Our target is a thioredoxin-dependent peroxiredoxin from Vibrio, or possibly one domain of it: MNTLTAGSPAPAFSLLDQDGNTVSLEDFKGKKVLFYFYPKAMTPGCTTQAKGLRDIKAELDAHNVVVLGVSIDPVKRLGKFIERDDLNFTLLSDEDHAVADQFGVWGEKKFTLDYFP

Our starting binder is this nanobody: EVQLVESGGGLVQPGGSLRLSCAASGFTFGNYYMYWVRQAPGKGLEWVATISSSGGTTYYVDSVKGRFTISRDNAKKSLYLQMNSLRAEDTAVYYCARKRGGIPPGDYGTRSFNYRGQGTLVTVSS

This is the structural model for those sequences.
């Protein structure tokens, strides 16, 4: 099991978003990426955190920050989460937990990665 | 619920100018990227311009760069498109739009425009 350490290159990944589109870390060159890993969409704790991120979008944009929410939920459930709570950032489906494992994450976690390849 | 209402379209000669407006309601306007998209007669939907939530970053399709300016007033919950040096090929129905979720800024395509208004017709003809 690999643990991401400070100074290491970010793991490459390719996941489906809430609309079934493929999203890769490569798509965010030159951006600060705020990863929000959470165990399950539409639960009270995850919803509170997601709404918090939604409600500061203008500030995040002003600082060149993109938010990626990652969970084991299937694409369909992620779509429902966005519609229910009117989320304004991308949710990614990591059904086999493989990408979370590559980042060394379990449970709910937020962190920012400067992606300047 | 989410409502977007466009206005300001009309008939104009080539080389002329128009300013489109969009009144938004039913969501916290300042927390969403906003878009102008257009549909020419008999054609598919084409992305025209994007503006970030804060208004600090703008993006344009190449065919309108230098002629069109997207702007927003978050206090008035309004989106604008200033169109100068209009050409016949700019003739289209113009829509104010918002996407579900988002992959900003690297995705300016027409996918997933889940919310748009009724549109306003711009006709550029001599």
């Amino acid at each position: 099991m690999n643990t991401l350490t400070a100074g290491s290159p970010a793991p490459a990944f390719s996941l489906l978003d809430q609309d079934g589109n493929t999203v890769s870390l490569e798509d965010f060159k030159g951006k600060k990426v705020l990863f929000y890993f959470y165990p399950k969409a539409m639960t009270p704790g995850c919803t509170t955190q997601a709404k918090g991120l939604r409600d500061i979008k203008a500030e995040l944009d002003a600082h060149n920050v993109v938010v990626l929410g990652v969970s084991i939920d299937p694409v369909k459930r992620l779509g429902k989460f966005i519609e229910r709570d009117d989320l304004n950032f991308t949710l990614l489906s990591d059904e086999d937990h493989a990408v979370a494992d590559q980042f060394g994450v379990w449970g709910e976690k937020k962190f920012t990665l400067d992606y300047f390849p | 619920e989410v409502q977007l209402v466009e206005s300001g379209g009309g008939l104009v000669q080539p080389g002329g100018s128009l300013r489109l407006s969009c009144a938004a309601s039913g969501f916290t306007f300042g927390n969403y990227y906003m878009y102008w998209v257009r549909q020419a007669p008999g054609k598919g939907l084409e992305w025209v311009a994007t503006i970030s939530s804060s208004g600090g970053t703008t993006y344009y399709v190449d065919s309108v760069k230098g002629r069109f300016t997207i702007s927003r007033d978050n206090a008035k919950k309004s989106l604008y498109l200033q169109m100068n040096s209009l050409r016949a090929e700019d003739t289209a129905v113009y829509y104010c739009a918002r996407k579900r979720g988002g992959i900003p800024p690297g995705d300016y395509g027409t996918r997933s425009f889940n919310y748009r208004g009724q549109g306003t017709l711009v006709t550029v003809s001599s």

The site takes in a helix carrying target K57, A58, D61 and A62, a stretch from I82 to T90, and a neighboring surface from D17 to K31. The binder's CDR1 and CDR2 meet the helix, CDR1 and CDR3 share the region around target D86, and CDR3 reaches on to target D19 and N21. Every structure and binding effect here is computed rather than measured.

We begin with G101S/P105L in CDR3. Binder G101 grazes target Q18, I82 and L87 through F89, while P105 has no steady partner. With these substitutions, the binder is predicted to bind far less strongly. No reliable pose emerges, and we cannot separate the two effects.

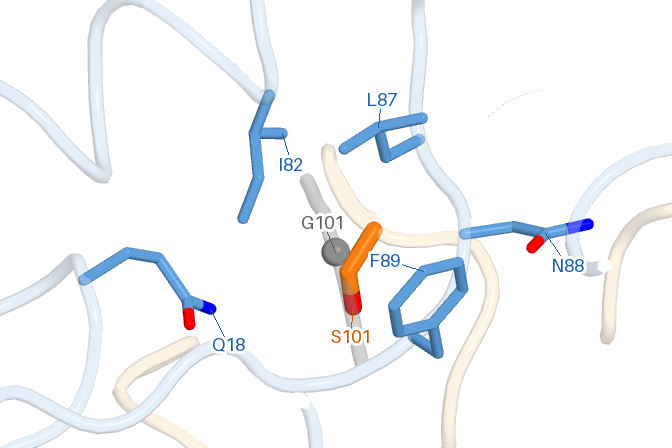
G101S is laid onto the earlier pose near target Q18, I82 and L87 through F89, with the old side chain gray, the new one orange and target residues blue. Each close-up shows one of several predicted models, with close polar atoms joined by dashes; the description keeps to bonds found in a majority of the models.

Next is S53D/R100F. Binder S53 rests on the helix, its backbone hydrogen-bonded to target D61; R100 forms a salt bridge with target D19, bonds to Q18's backbone and touches I82. The prediction: a much worse binder. Its placement is uncertain, but an acid beside D61 and a lost salt bridge could both hurt.

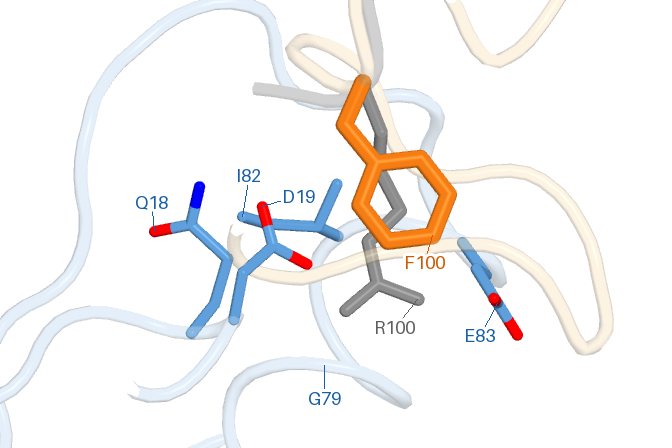
R100F is laid onto the earlier pose near target Q18, D19 and I82.

Now take G102Y/P105W. The backbone of binder G102 bonds to target T90, whereas P105 makes no lasting contact. In the model, this pair strongly disfavors binding. No convincing complex forms, perhaps because the loop cannot accommodate two large rings.

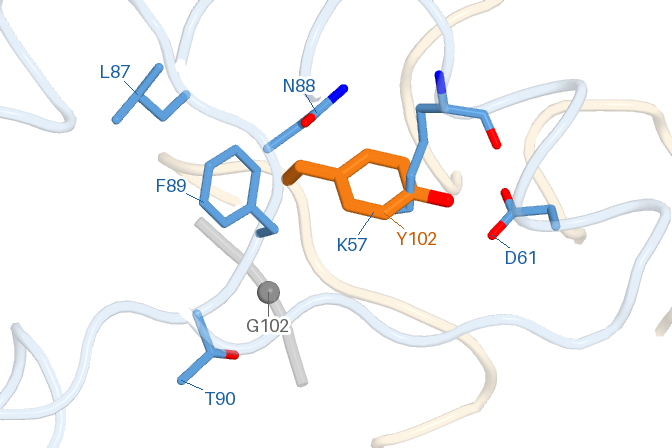
G102Y is overlaid on the earlier pose beside target K57, D61 and L87 through T90.

R111F/Y115P replaces an arginine lying against target N21 and a tyrosine brushing target D86. Edited this way, the binder is expected to bind much more weakly. The pose is unresolved; losing the arginine may matter, or proline may distort the base of CDR3.

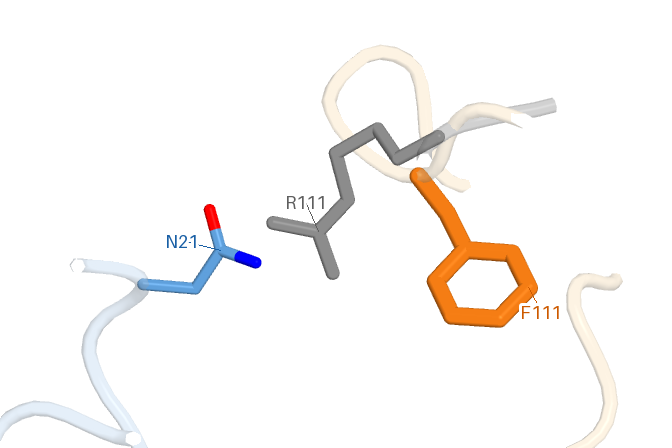
R111F is placed on the earlier pose next to target N21.

Y32M/S52F takes us to CDR1 and CDR2. Binder Y32 hydrogen-bonds to both the backbone and side chain of target D86 and rests against D86 and N88; S52 just reaches target D61. The computed result: a far worse binder. Without a dependable structure, either substitution could be responsible.

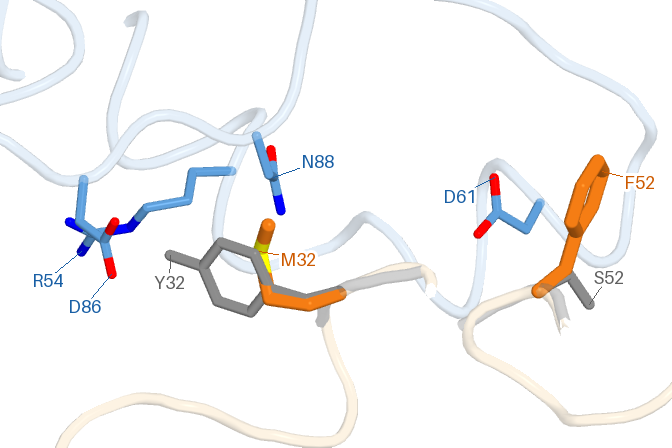
S52F and Y32M are overlaid on the earlier pose with target R54, D61, D86 and N88.

Y32T changes only that tyrosine, the partner of target D86 and N88. This substitution is predicted to disfavor binding. No clear pose results, but threonine's hydroxyl probably sits too close to the backbone to replace one held out on a ring.

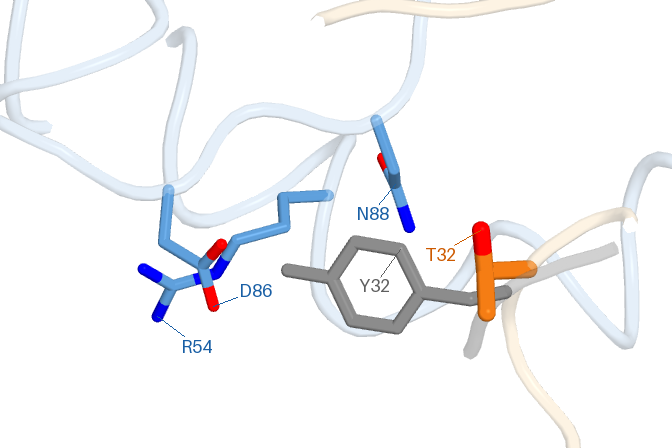
Y32T is shown with target R54, D86 and N88.

G101A adds just a methyl group where the binder skims target L87 through F89. With it, the binder is predicted to hold far less tightly. It finds no settled position, suggesting that there is no room for a side chain, or that the loop needs backbone angles that suit glycine.

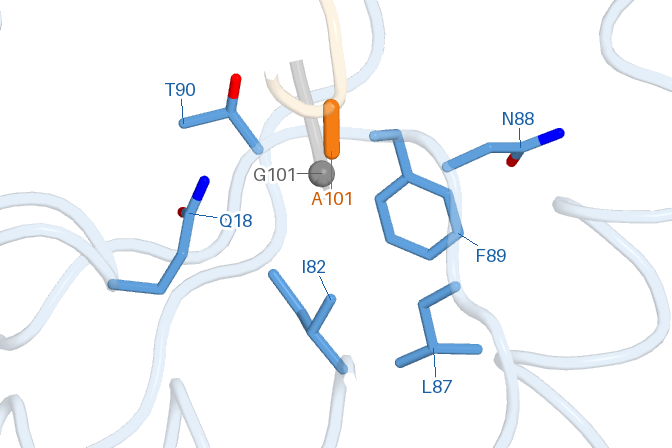
G101A is shown among target Q18, I82 and L87 through T90.

S54V/G101V changes that same glycine along with binder S54, which lightly touches target A58, D61 and A62. The prediction: a much worse binder. There is no trustworthy pose, and the starting design remains the current lead.

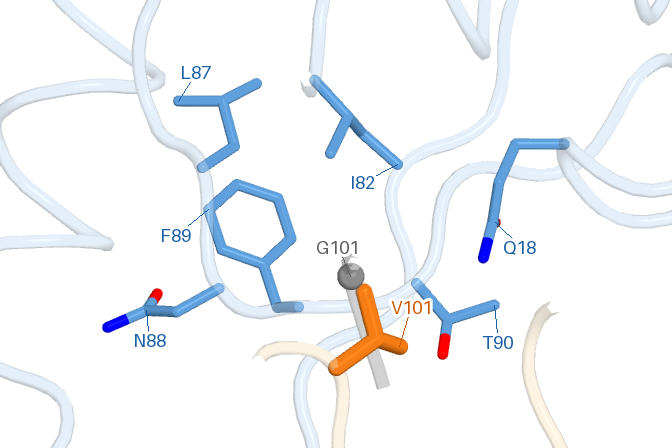
G101V is shown near target Q18, I82 and L87 through T90.

Now S54V comes alone, at that light contact with the helix. In the model it strongly favors binding, and it becomes the current lead. Valine nestles against target A58, D61 and A62, and its backbone bonds to D61. The two alanines likely offer a small nonpolar patch that suits valine's methyl groups. Elsewhere, binder G102 gains a backbone bond to target Q18, and R100 loses its bridge to target D19. We can now attribute the previous result to G101V.

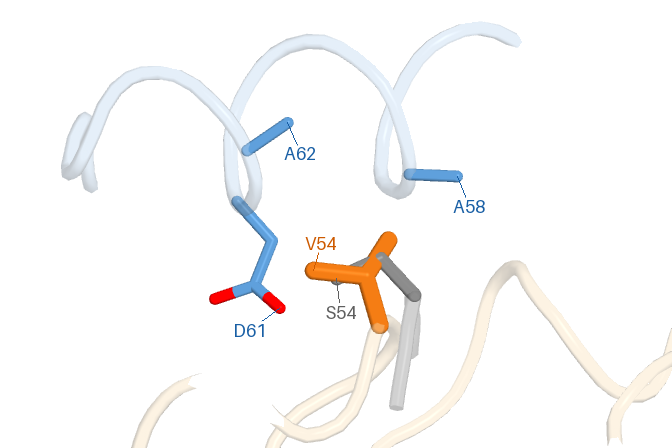
S54V is shown against target A58, D61 and A62.

Carrying V54 forward, we come to S53E/R100S. Binder S53 touches and bonds to target D61, and R100 now leans on target E83. So edited, the binder is expected to bind far less strongly. No pose is secure; a longer, acidic side chain may sit poorly beside D61, though losing the arginine could also count.

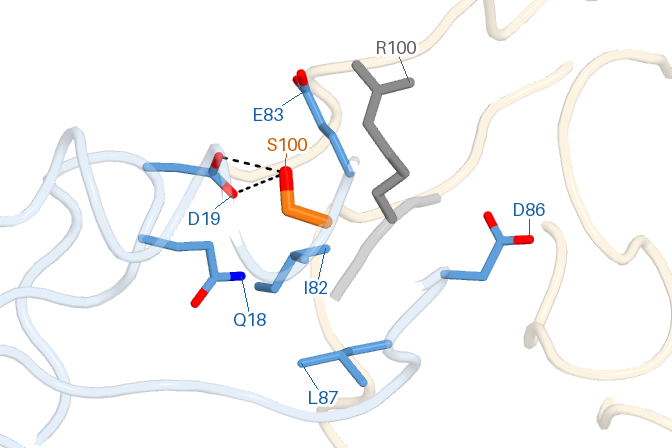
R100S is shown near target D19, I82, E83 and D86.

Next comes G101S/Y108D. In the current lead, G101 makes a backbone-to-backbone hydrogen bond with target L87, and Y108 has no regular partner. The modelled outcome: a far worse binder. It cannot be placed reliably, which fits a need for glycine, although Y108D may contribute.

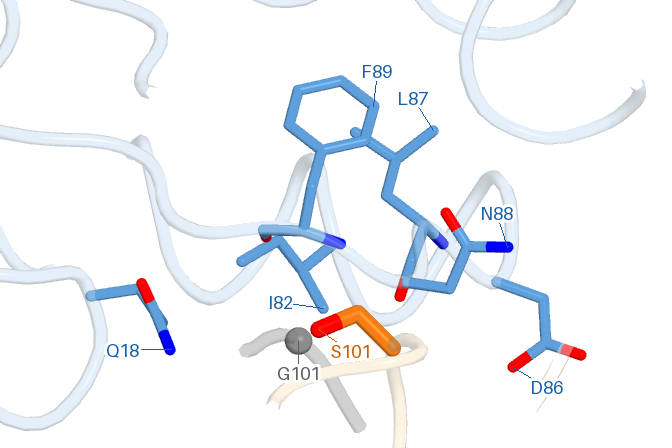
G101S is laid onto the earlier pose near target Q18 and D86 through F89.

R111N replaces an arginine that now forms salt bridges with target D17 and D19 and touches N21. The substitution is predicted to disfavor binding sharply. Asparagine bonds to D19's backbone instead, and despite new bonds from binder Y33 and R100, contacts from G101, G102 and P105 are lost. This acidic patch probably needs arginine's reach and charge, which may also steady CDR3.

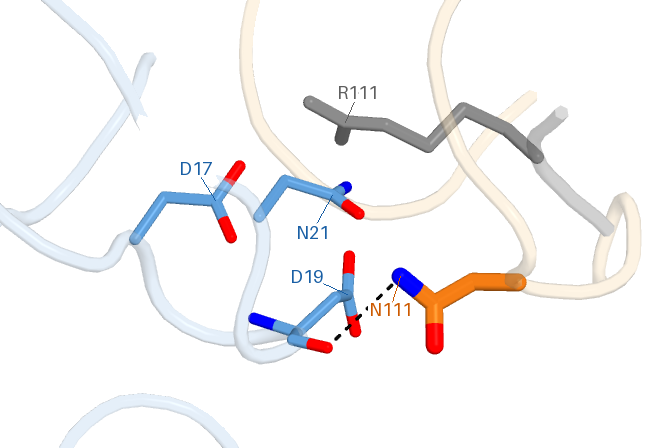
R111N is shown with target D17, D19 and N21.

G30I/T57Q alters two glancing contacts, binder G30 with target A58 and binder T57 with target K31. With this pair, the binder is predicted to bind more strongly, and it becomes the current lead. I30 settles against A58, while Q57 only brushes target K31 and N64. Binder Y33 and Y59 gain hydrogen bonds to target D61 and K31 respectively, and binder N31 loses one to A58's backbone. Added nonpolar contact is a plausible reason, but neither substitution can claim the credit alone.

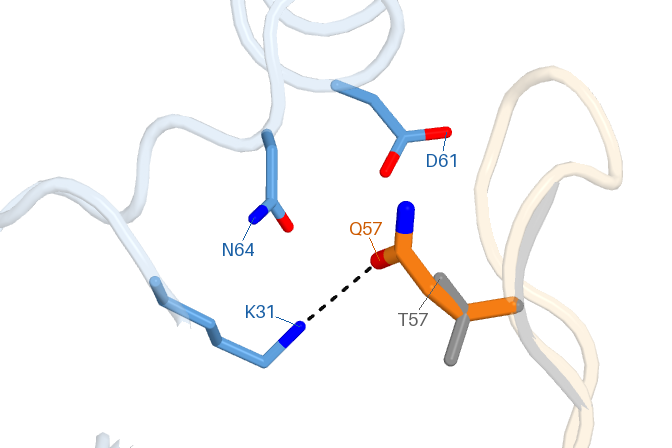
T57Q is shown near target K31, D61 and N64.

On this new lead, S53K replaces the serine whose backbone bonds to target D61. The prediction: a much worse binder. No firm pose appears, despite the complementary charge. Since the variants with acids here also fared badly, size may matter more than charge.

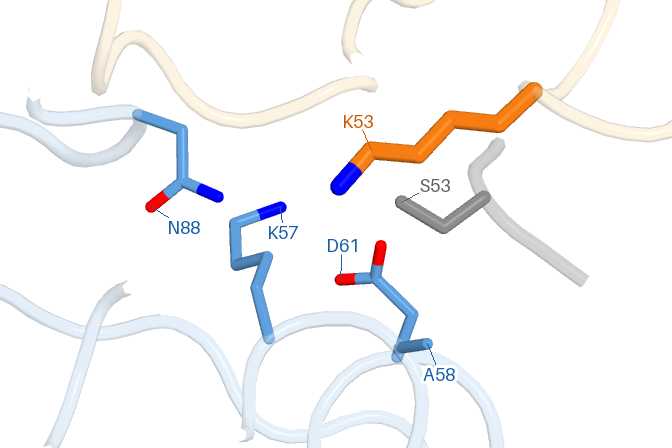
S53K is shown with target K57, A58, D61 and N88.

Consider N31D/R100F. Binder N31 lies against target D55 and K57, its backbone bonded to N88, and R100 now has a salt bridge to target E83. Together, the substitutions heavily disfavor modelled binding. The pose is uncertain; repulsion from D55 and removal of the bridge are both candidates.

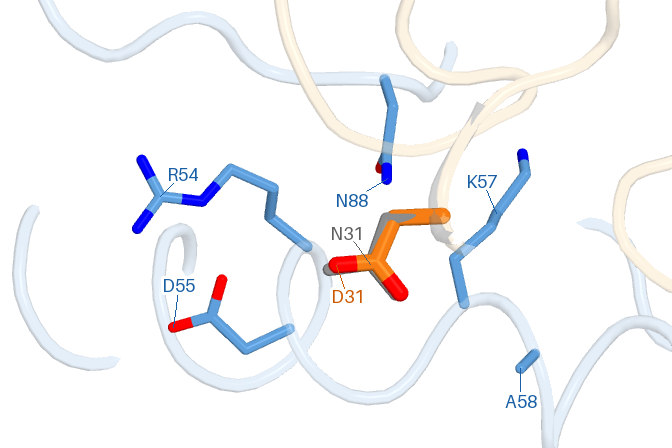
N31D is overlaid on the earlier pose near target D55, K57 and N88.

S52K/G101V changes a serine now hydrogen-bonded to target D61 and the glycine paired with target L87. This binder is expected to bind far more weakly. It has no reliable pose, and since G101V was already damaging, we learn little about the lysine.

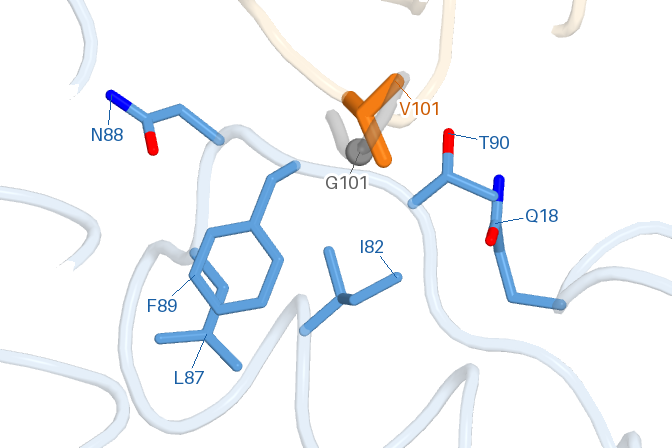
G101V is shown beside target Q18, I82 and L87 through T90.

V54S/Q57T restores two starting residues while keeping I30. Binder V54 covers target A58, D61 and A62, and Q57 skims target K31 and N64. The computed verdict: a far worse binder. Serine hydrogen-bonds to D61 but gives up the packing, and T57 has no steady contact. Binder I30, Y59 and K99 also lose their holds on target A58, K31 and D19, while R100 picks up D19 and I82. Given the step with S54V alone, losing valine is the likelier cause.

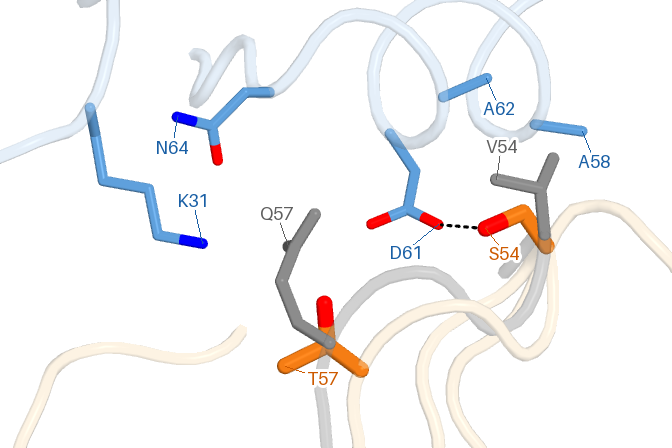
V54S and Q57T are shown with target K31, A58, D61, A62 and N64.

P104Y replaces a CDR3 proline resting on target V23, D27 and F28. This is predicted to disfavor binding greatly. Tyrosine touches the same residues, so the local contacts do not explain it. Elsewhere, binder Q57 and R100 gain contacts while N31, Y59 and K99 lose some; perhaps proline's rigid ring helps seat the whole binder.

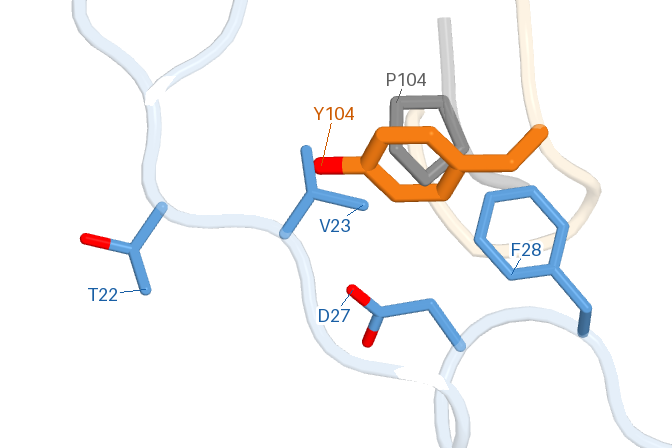
P104Y is shown with target T22, V23, D27 and F28.

The best design overall carries G30I/S54V/T57Q. Its interface is modelled with confidence, and it is predicted to bind far better than the start: EVQLVESGGGLVQPGGSLRLSCAASGFTFINYYMYWVRQAPGKGLEWVATISSVGGQTYYVDSVKGRFTISRDNAKKSLYLQMNSLRAEDTAVYYCARKRGGIPPGDYGTRSFNYRGQGTLVTVSS

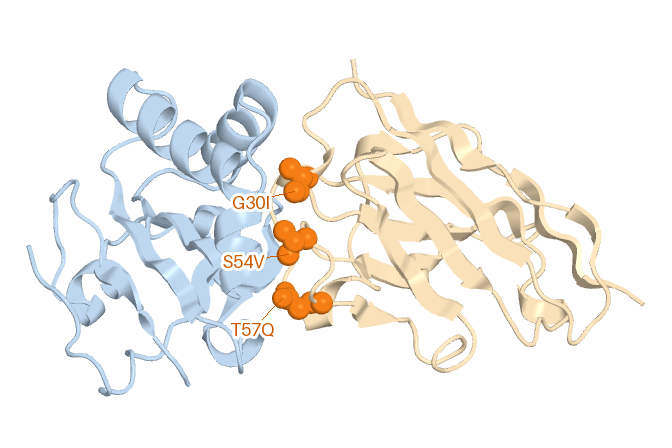
The final complex shows the target in pale blue and the binder in pale orange, with side chains that differ from the start as orange spheres.

So what does this target want? At its helix, the predictions favor nonpolar cover for A58 and A62, most clearly from valine at binder position 54, with I30 and Q57 supported as a pair. They favor hydrogen bonds around target D61, including one from the backbone of a small residue at 53, and a tyrosine at 32 to engage target D86. In CDR3, they favor glycine at 101, and perhaps 102, pairing with the target's backbone, proline at 104 against target V23 and F28, and arginine at 111 beside target D17. Binder K99 and R100 also meet acids, though neither was changed alone. The predictions argue against any side chain at 101, bulk at 53 or 104, shorter replacements for Y32 or R111 and, less certainly, new acids facing target D55 or D61.